Client: The target is the DNA replication complex GINS protein PSF3 from Eremothecium.

Target sequence: MGYYDLDDILADSSKFACRFNYELPGLGYLEGNPGKPVGKHSKVELPLWLASVLATVTGEQEHVDEEALPFVEFLPPEMFSARVVNAIKADAPTLDVHSINGHFYALGTRWAALFSDAGLAGMLAGMVLERALEVQRHAASAAVEATAPTDATARMLQTLDEWERQLYRRAHAASRDAKLWAARR

Starting minibinder: SRRRLLYNARELRRLLEPLERYAKDNPDDDDPVVDKLIEPLRTKLRILLEELKKLDDDDDDDDDR

Predicted structure:
Amino acid sequence: MGYYDLDDILADSSKFACRFNYELPGLGYLEGNPGKPVGKHSKVELPLWLASVLATVTGEQEHVDEEALPFVEFLPPEMFSARVVNAIKADAPTLDVHSINGHFYALGTRWAALFSDAGLAGMLAGMVLERALEVQRHAASAAVEATAPTDATARMLQTLDEWERQLYRRAHAASRDAKLWAARR
Amino acid sequence: SRRRLLYNARELRRLLEPLERYAKDNPDDDDPVVDKLIEPLRTKLRILLEELKKLDDDDDDDDDR
């Protein structure tokens, strides 16, 4: 019941590449220079929750006809790069999502909500559906046979992010419980 | 949710400490960038701590033993 809360905490701690728009004293520890300032235009990996807070606060307007910048801006994340998006469109069921990010769906949904990215949200929804059908099929088969996973199931499991792994575990347990109920009859 | 609030509050304190120390150590430094950042971060921390206190008050019936 609380495993999604834990996964959400871990996803919130995942780091994203960001750029500071202002020099800030004492924050050099964020880039490996403790006691020093973090530099203007420094690229630093920050947890999503922290980067999102820093991205909502703006500094000073440098010129009358310029906008004040947020303290931090996100760099384009690789997990939603054109390369990854194209791989998803080509063959979502076989993609090694785990190697991209073990918290792919948790981060993706949070990112889509934060930036109101309906395109990403739609892509994630379609991707989840295609992959969940495979996850459920493998979980039901493994539970019925009551043996070690096949090589095909083991390979499929290696591609799953954490949410999909939890889905597999739940589907496997549900199928096993149904088998035990049937055996009692 | 409590663990997440606690973790975030601790990280905000770590971020705030060097900024507040700089402002304290350099009272003559007219650096409005640091000043613009400190108060929003303090406000966020205050909100997180109030939410943590609400969660702790709701759990007052918990037996620590």

Consultant: Every structure and every effect on binding discussed here is computed, not measured.

Client: How does the Y7N/N8L/L12I/P40I variant fare against the starting design?

Consultant: It is predicted to fare worse, so the start remains the incumbent. Binder Leu8 and Ile12 still meet target Trp49, and Ile40 meets target Val57. Binder position 7 loses a faint touch, and contacts shift elsewhere, but no single edit can be blamed.

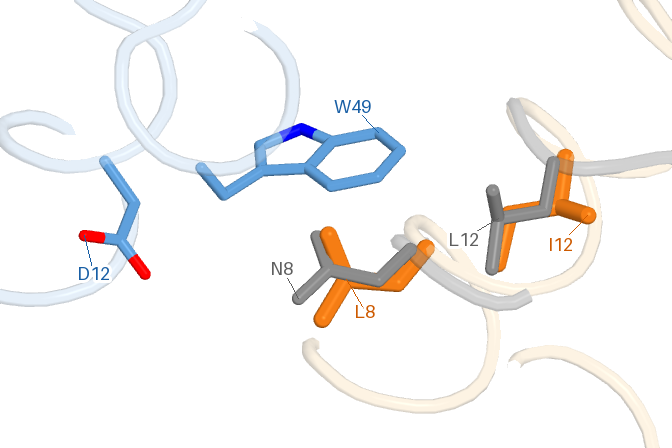
N8L and L12I near target Asp12 and Trp49, with old side chains gray, new ones orange and target residues blue. The close-ups each come from a single predicted structure, whose polar contacts are dashed; the text counts only contacts that most of the models share.

Client: Is R4L a weaker or stronger partner?

Consultant: Neither, by prediction. Binder Leu4 keeps the contact with target Ile9, giving up both a salt bridge to Asp8 and an unfavorable approach to Arg110. Those changes may cancel.

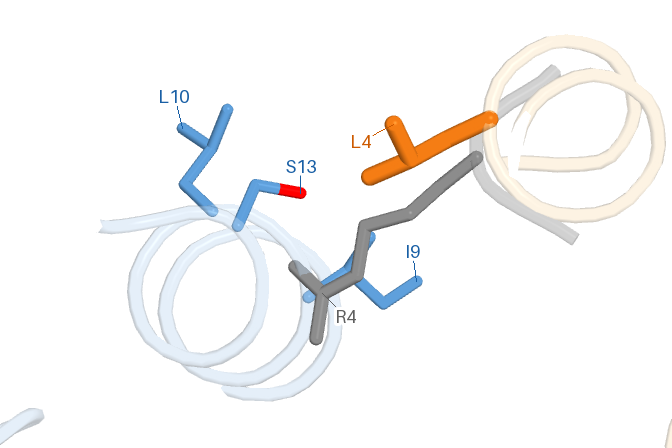
R4L near target Ile9, Leu10 and Ser13, with the old binder laid onto the new pose.

Client: In what direction, if any, would L15K move binding?

Consultant: Sharply downward in the prediction, with no reliable placement of the binder. Its Leu15 rests against target Leu27, in a greasy neighborhood where burying a charge is probably costly.

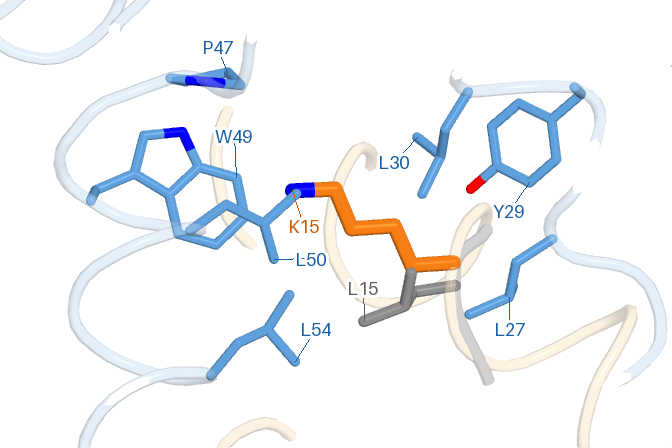
L15K laid onto the earlier pose, near target Leu27, Leu50 and Leu54.

Client: After Y22L/L41Q, does the binder bind more or less avidly?

Consultant: Much less avidly, the model suggests, and no clear arrangement emerges. In the incumbent, binder Tyr22 lies on target Pro25, while Leu41 grazes target Val53 and Leu54. Either edit could be responsible.

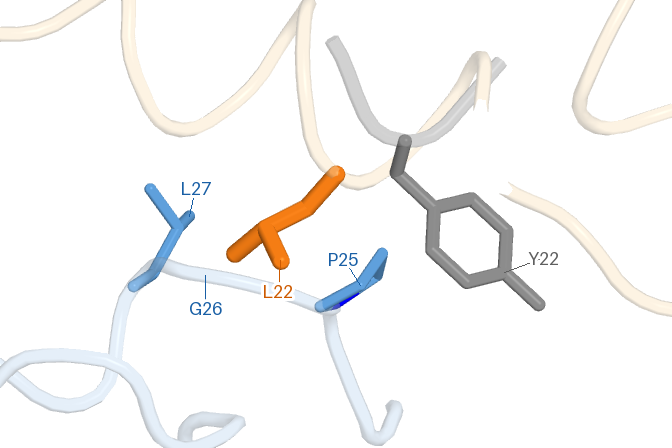
Y22L laid onto the earlier pose, near target Pro25, Gly26 and Leu27.

Client: How does N8S/E11D/L12F/L19E compare with the incumbent?

Consultant: It is predicted to fare far worse, without settling on the target. The original binder residues 8, 11 and 12 all touch target Trp49, and Leu19 covers target Pro25 and Leu27. A charge on that nonpolar patch is one plausible culprit.

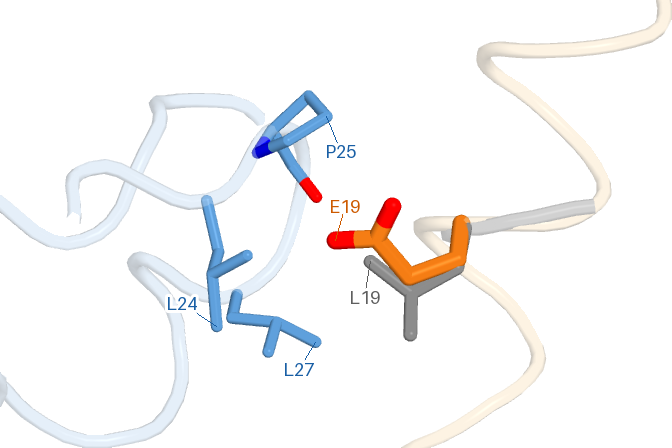
L19E laid onto the earlier pose, near target Leu24, Pro25 and Leu27.

Client: Is R4S/N8S/L15F/K36E a weaker or stronger partner?

Consultant: Apparently neither, as modelled. Binder Phe15 reaches beyond target Leu27 to Leu30, Leu50 and Leu54. However, both serines make only slight contact, and binder Glu36 sits near the like-charged target Glu60. Gains may offset losses.

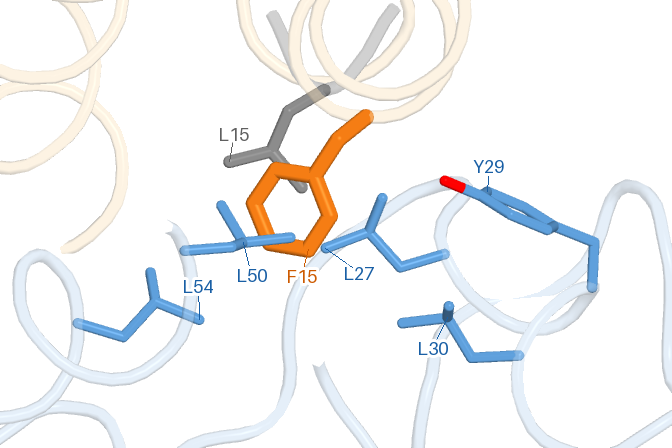
L15F among target Leu27, Tyr29, Leu30, Leu50 and Leu54.

Client: Which way would K36N/L41Y move binding?

Consultant: Steeply downward, the prediction says, leaving no dependable complex. Binder Lys36 normally lies against target Gly59 and Glu60. An earlier variant tolerates its replacement, so suspicion leans toward the bulky tyrosine at binder position 41.

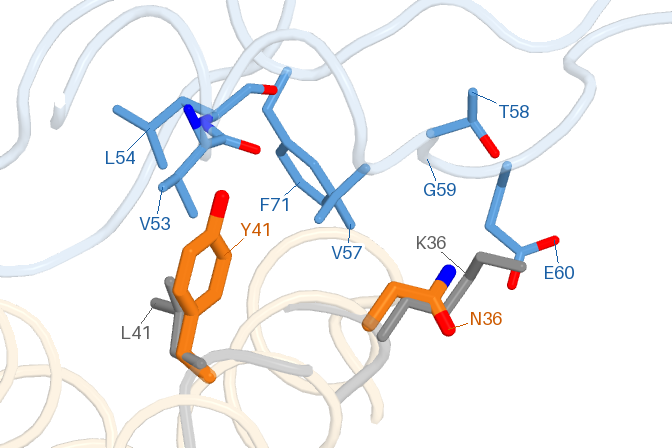
K36N and L41Y laid onto the earlier pose, near target Val53, Leu54, Gly59 and Glu60.

Client: After P18K/L41T, is binding more or less avid?

Consultant: Far less avid, by prediction, and the binder's position is unresolved. Its Pro18 sits against target Gly26, where a long lysine may fit poorly. Binder Leu41 is also replaced again, so the causes cannot be separated.

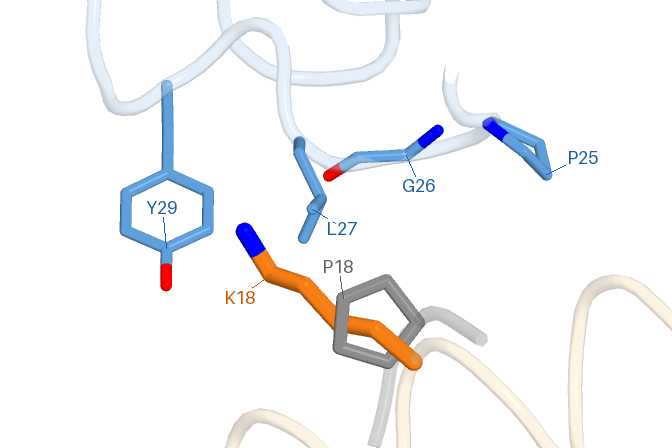
P18K laid onto the earlier pose, near target Pro25, Gly26, Leu27 and Tyr29.

Client: How does E11S fare?

Consultant: About equally in the model, so the start is still the incumbent. Binder Ser11 touches target Trp49 just as glutamate does, suggesting that the charge adds little.

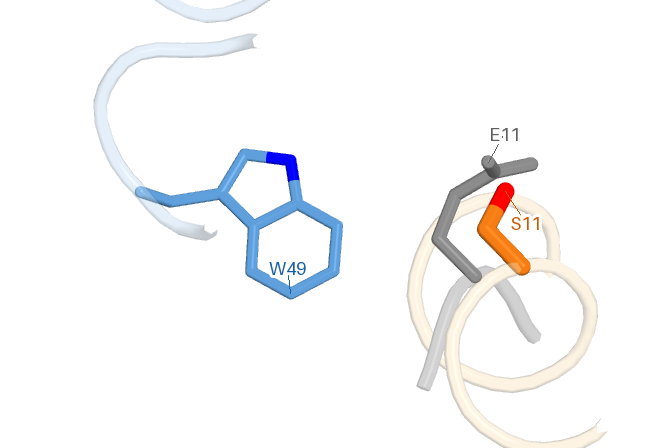
E11S beside target Trp49.

Client: Is E11M a weaker or stronger partner?

Consultant: Stronger, by prediction, and it becomes the incumbent. Binder Met11 keeps target Trp49 and adds Pro47 and Leu50. A flexible, nonpolar chain probably fills this hydrophobic patch better than glutamate or serine. Elsewhere, binder Lys36 gains a salt bridge to target Glu60, while Arg4 loses its bridge to target Asp8.

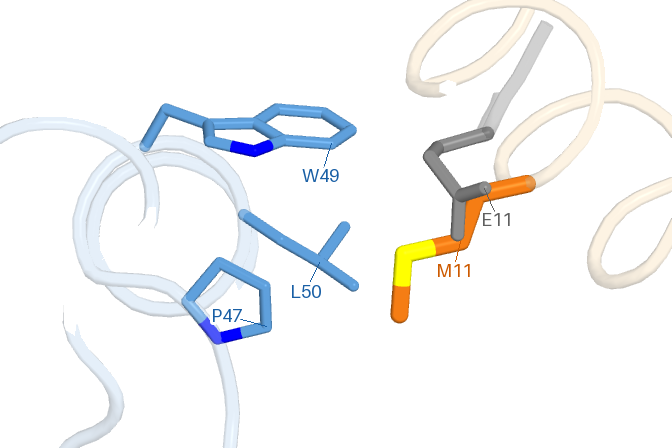
E11M beside target Pro47, Trp49 and Leu50.

Client: In what direction would R14N move binding?

Consultant: Predicted binding stays put, so Arg14 remains. The binder trades packing against target Tyr29 for a backbone hydrogen bond to that residue, apparently an even exchange.

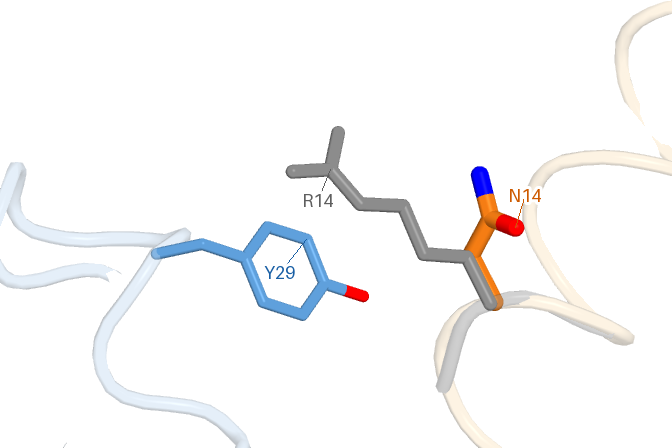
R14N beside target Tyr29.

Client: After P32E, does the binder bind more or less avidly?

Consultant: Neither; modelled binding looks unchanged. Binder Pro32 touches target Glu60 and the glutamate finds no lasting partner, so that contact seems dispensable.

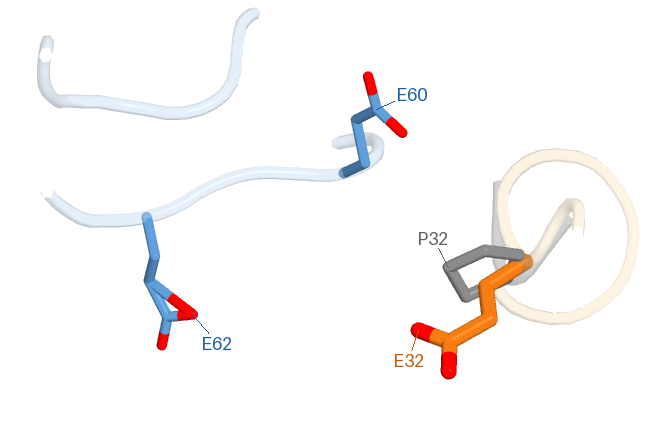
P32E near target Glu60 and Glu62.

Client: How does L15M/D29K fare against the incumbent?

Consultant: Better, the prediction says, and both edits carry forward. Where the incumbent's Leu15 meets target Leu50, Met15 also reaches Leu27 and Leu54, and forms a backbone hydrogen bond with target Tyr29. Binder position 29, in a loop, has no persistent target contact either way. Methionine is the likelier contributor, though no variant isolates it.

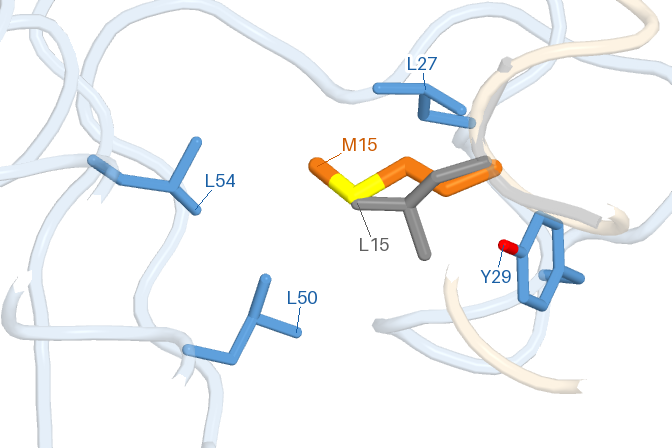
L15M among target Leu27, Tyr29, Leu50 and Leu54.

Client: Is N8R/Y22N/P32A/P40L a weaker or stronger partner?

Consultant: Stronger, as computed, making this the new incumbent. Binder Arg8 still lies on target Trp49, exchanging a hydrogen bond there for a salt bridge to target Asp12. Binder Leu40 extends proline's contact with target Val57 to Val53 and Phe71. Binder Asn22 keeps target Pro25, while Ala32 lets go of Glu60. The salt bridge and wider nonpolar contact could both help, but the credit is shared.

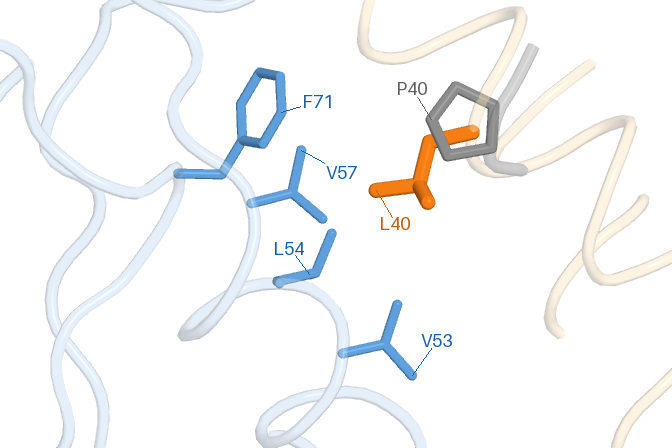
P40L among target Val53, Leu54, Val57 and Phe71.

Client: Which way would P18A/V33E/V34A/L52I move binding?

Consultant: No real direction is predicted, so the incumbent stays. Binder Ala18 and Ala34 preserve the contacts with target Gly26 and Pro25. Binder Glu33 keeps target Tyr22 and Phe71 and hydrogen-bonds to the Glu60 backbone, while position 52 stays off the interface. Binder Met11 and Leu40 lose some packing, perhaps cancelling any gain.

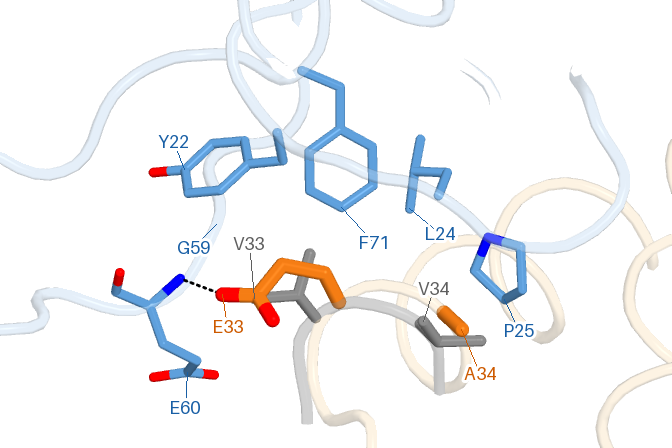
V33E and V34A near target Tyr22, Pro25, Glu60 and Phe71.

Client: After R3H/R8I/L12F/P18A, is binding more or less avid?

Consultant: Much less avid, according to the model. Binder His3 loses arginine's contacts with target Met1 and Ile9, and Ile8 gives up the salt bridge to target Asp12. Ile8 and Phe12 still touch target Trp49, and Ala18 keeps Gly26, but binder Met11 slips off target Pro47 and Leu50, and Arg4 loses its regained bridge to target Asp8. The start of the first helix seems to loosen.

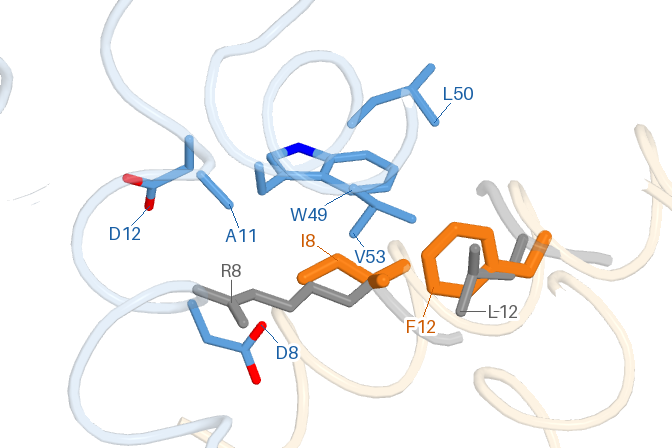
R8I and L12F near target Asp8, Asp12, Trp49 and Val53.

Client: How does R8I/P18F/A32T/L41I fare?

Consultant: Far worse by prediction, with no convincing fit to the target. The edits remove binder Arg8's bridge to target Asp12, put a large ring at position 18 opposite target Gly26, and alter the noncontacting position 32. They also replace binder Leu41, which only brushes target Leu50. Their separate effects are unknown.

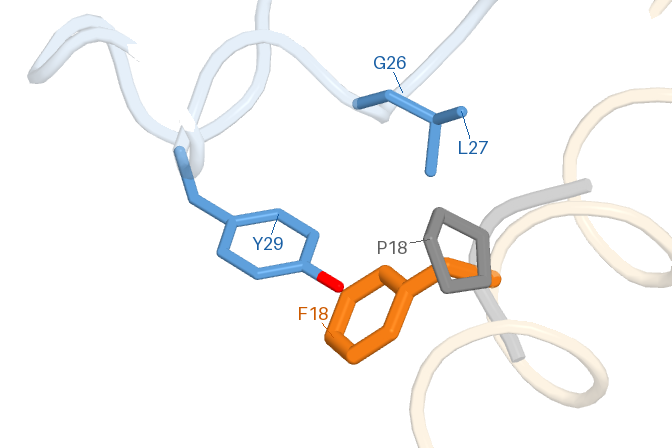
P18F laid onto the earlier pose, near target Gly26, Leu27 and Tyr29.

Client: Which design comes out best overall?

Consultant: The one carrying N8R/E11M/L15M/Y22N/D29K/P32A/P40L. It is predicted to bind far better than the start, with a confidently modelled interface.

Final sequence: SRRRLLYRARMLRRMLEPLERNAKDNPDKDDAVVDKLIELLRTKLRILLEELKKLDDDDDDDDDR

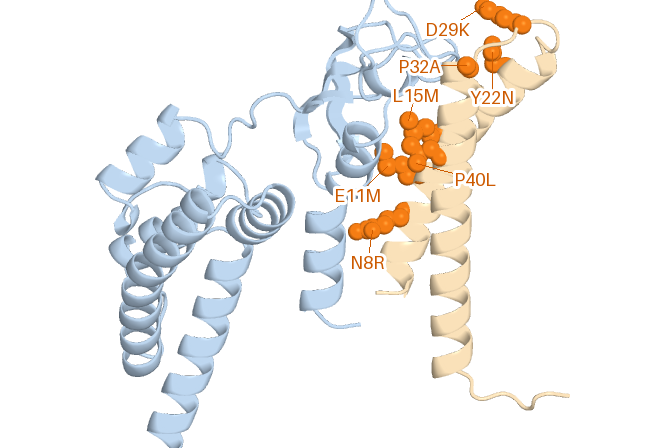
The final complex, with the target pale blue, the binder pale orange and side chains that differ from the start as orange spheres.

Client: What does this target want from a binder?

Consultant: The predictions favor nonpolar coverage from both helices, with charges at the margins. The clearest case is methionine at binder position 11, against target Pro47, Trp49 and Leu50. Position 15 suits a sizable hydrophobic residue, such as methionine, facing target Leu27 and Leu50. Binder Leu12, Leu19 and Leu37 cover target Trp49, Pro25 and Leu24, respectively.

With less certainty, since they arrive together, the predictions favor binder Arg8 beside target Asp12 and Leu40 against target Val53, Val57 and Phe71. Binder positions 4, 14 and 32 look tolerant.

They argue against lysine at binder position 15 and, on evidence from combined edits only, against charge at 19, large side chains at 18 and replacing Leu12 or Leu41. Every variant altering Leu41 is predicted to be far worse. Its slight target contacts do not explain that, so it may help hold the binder's own helices together.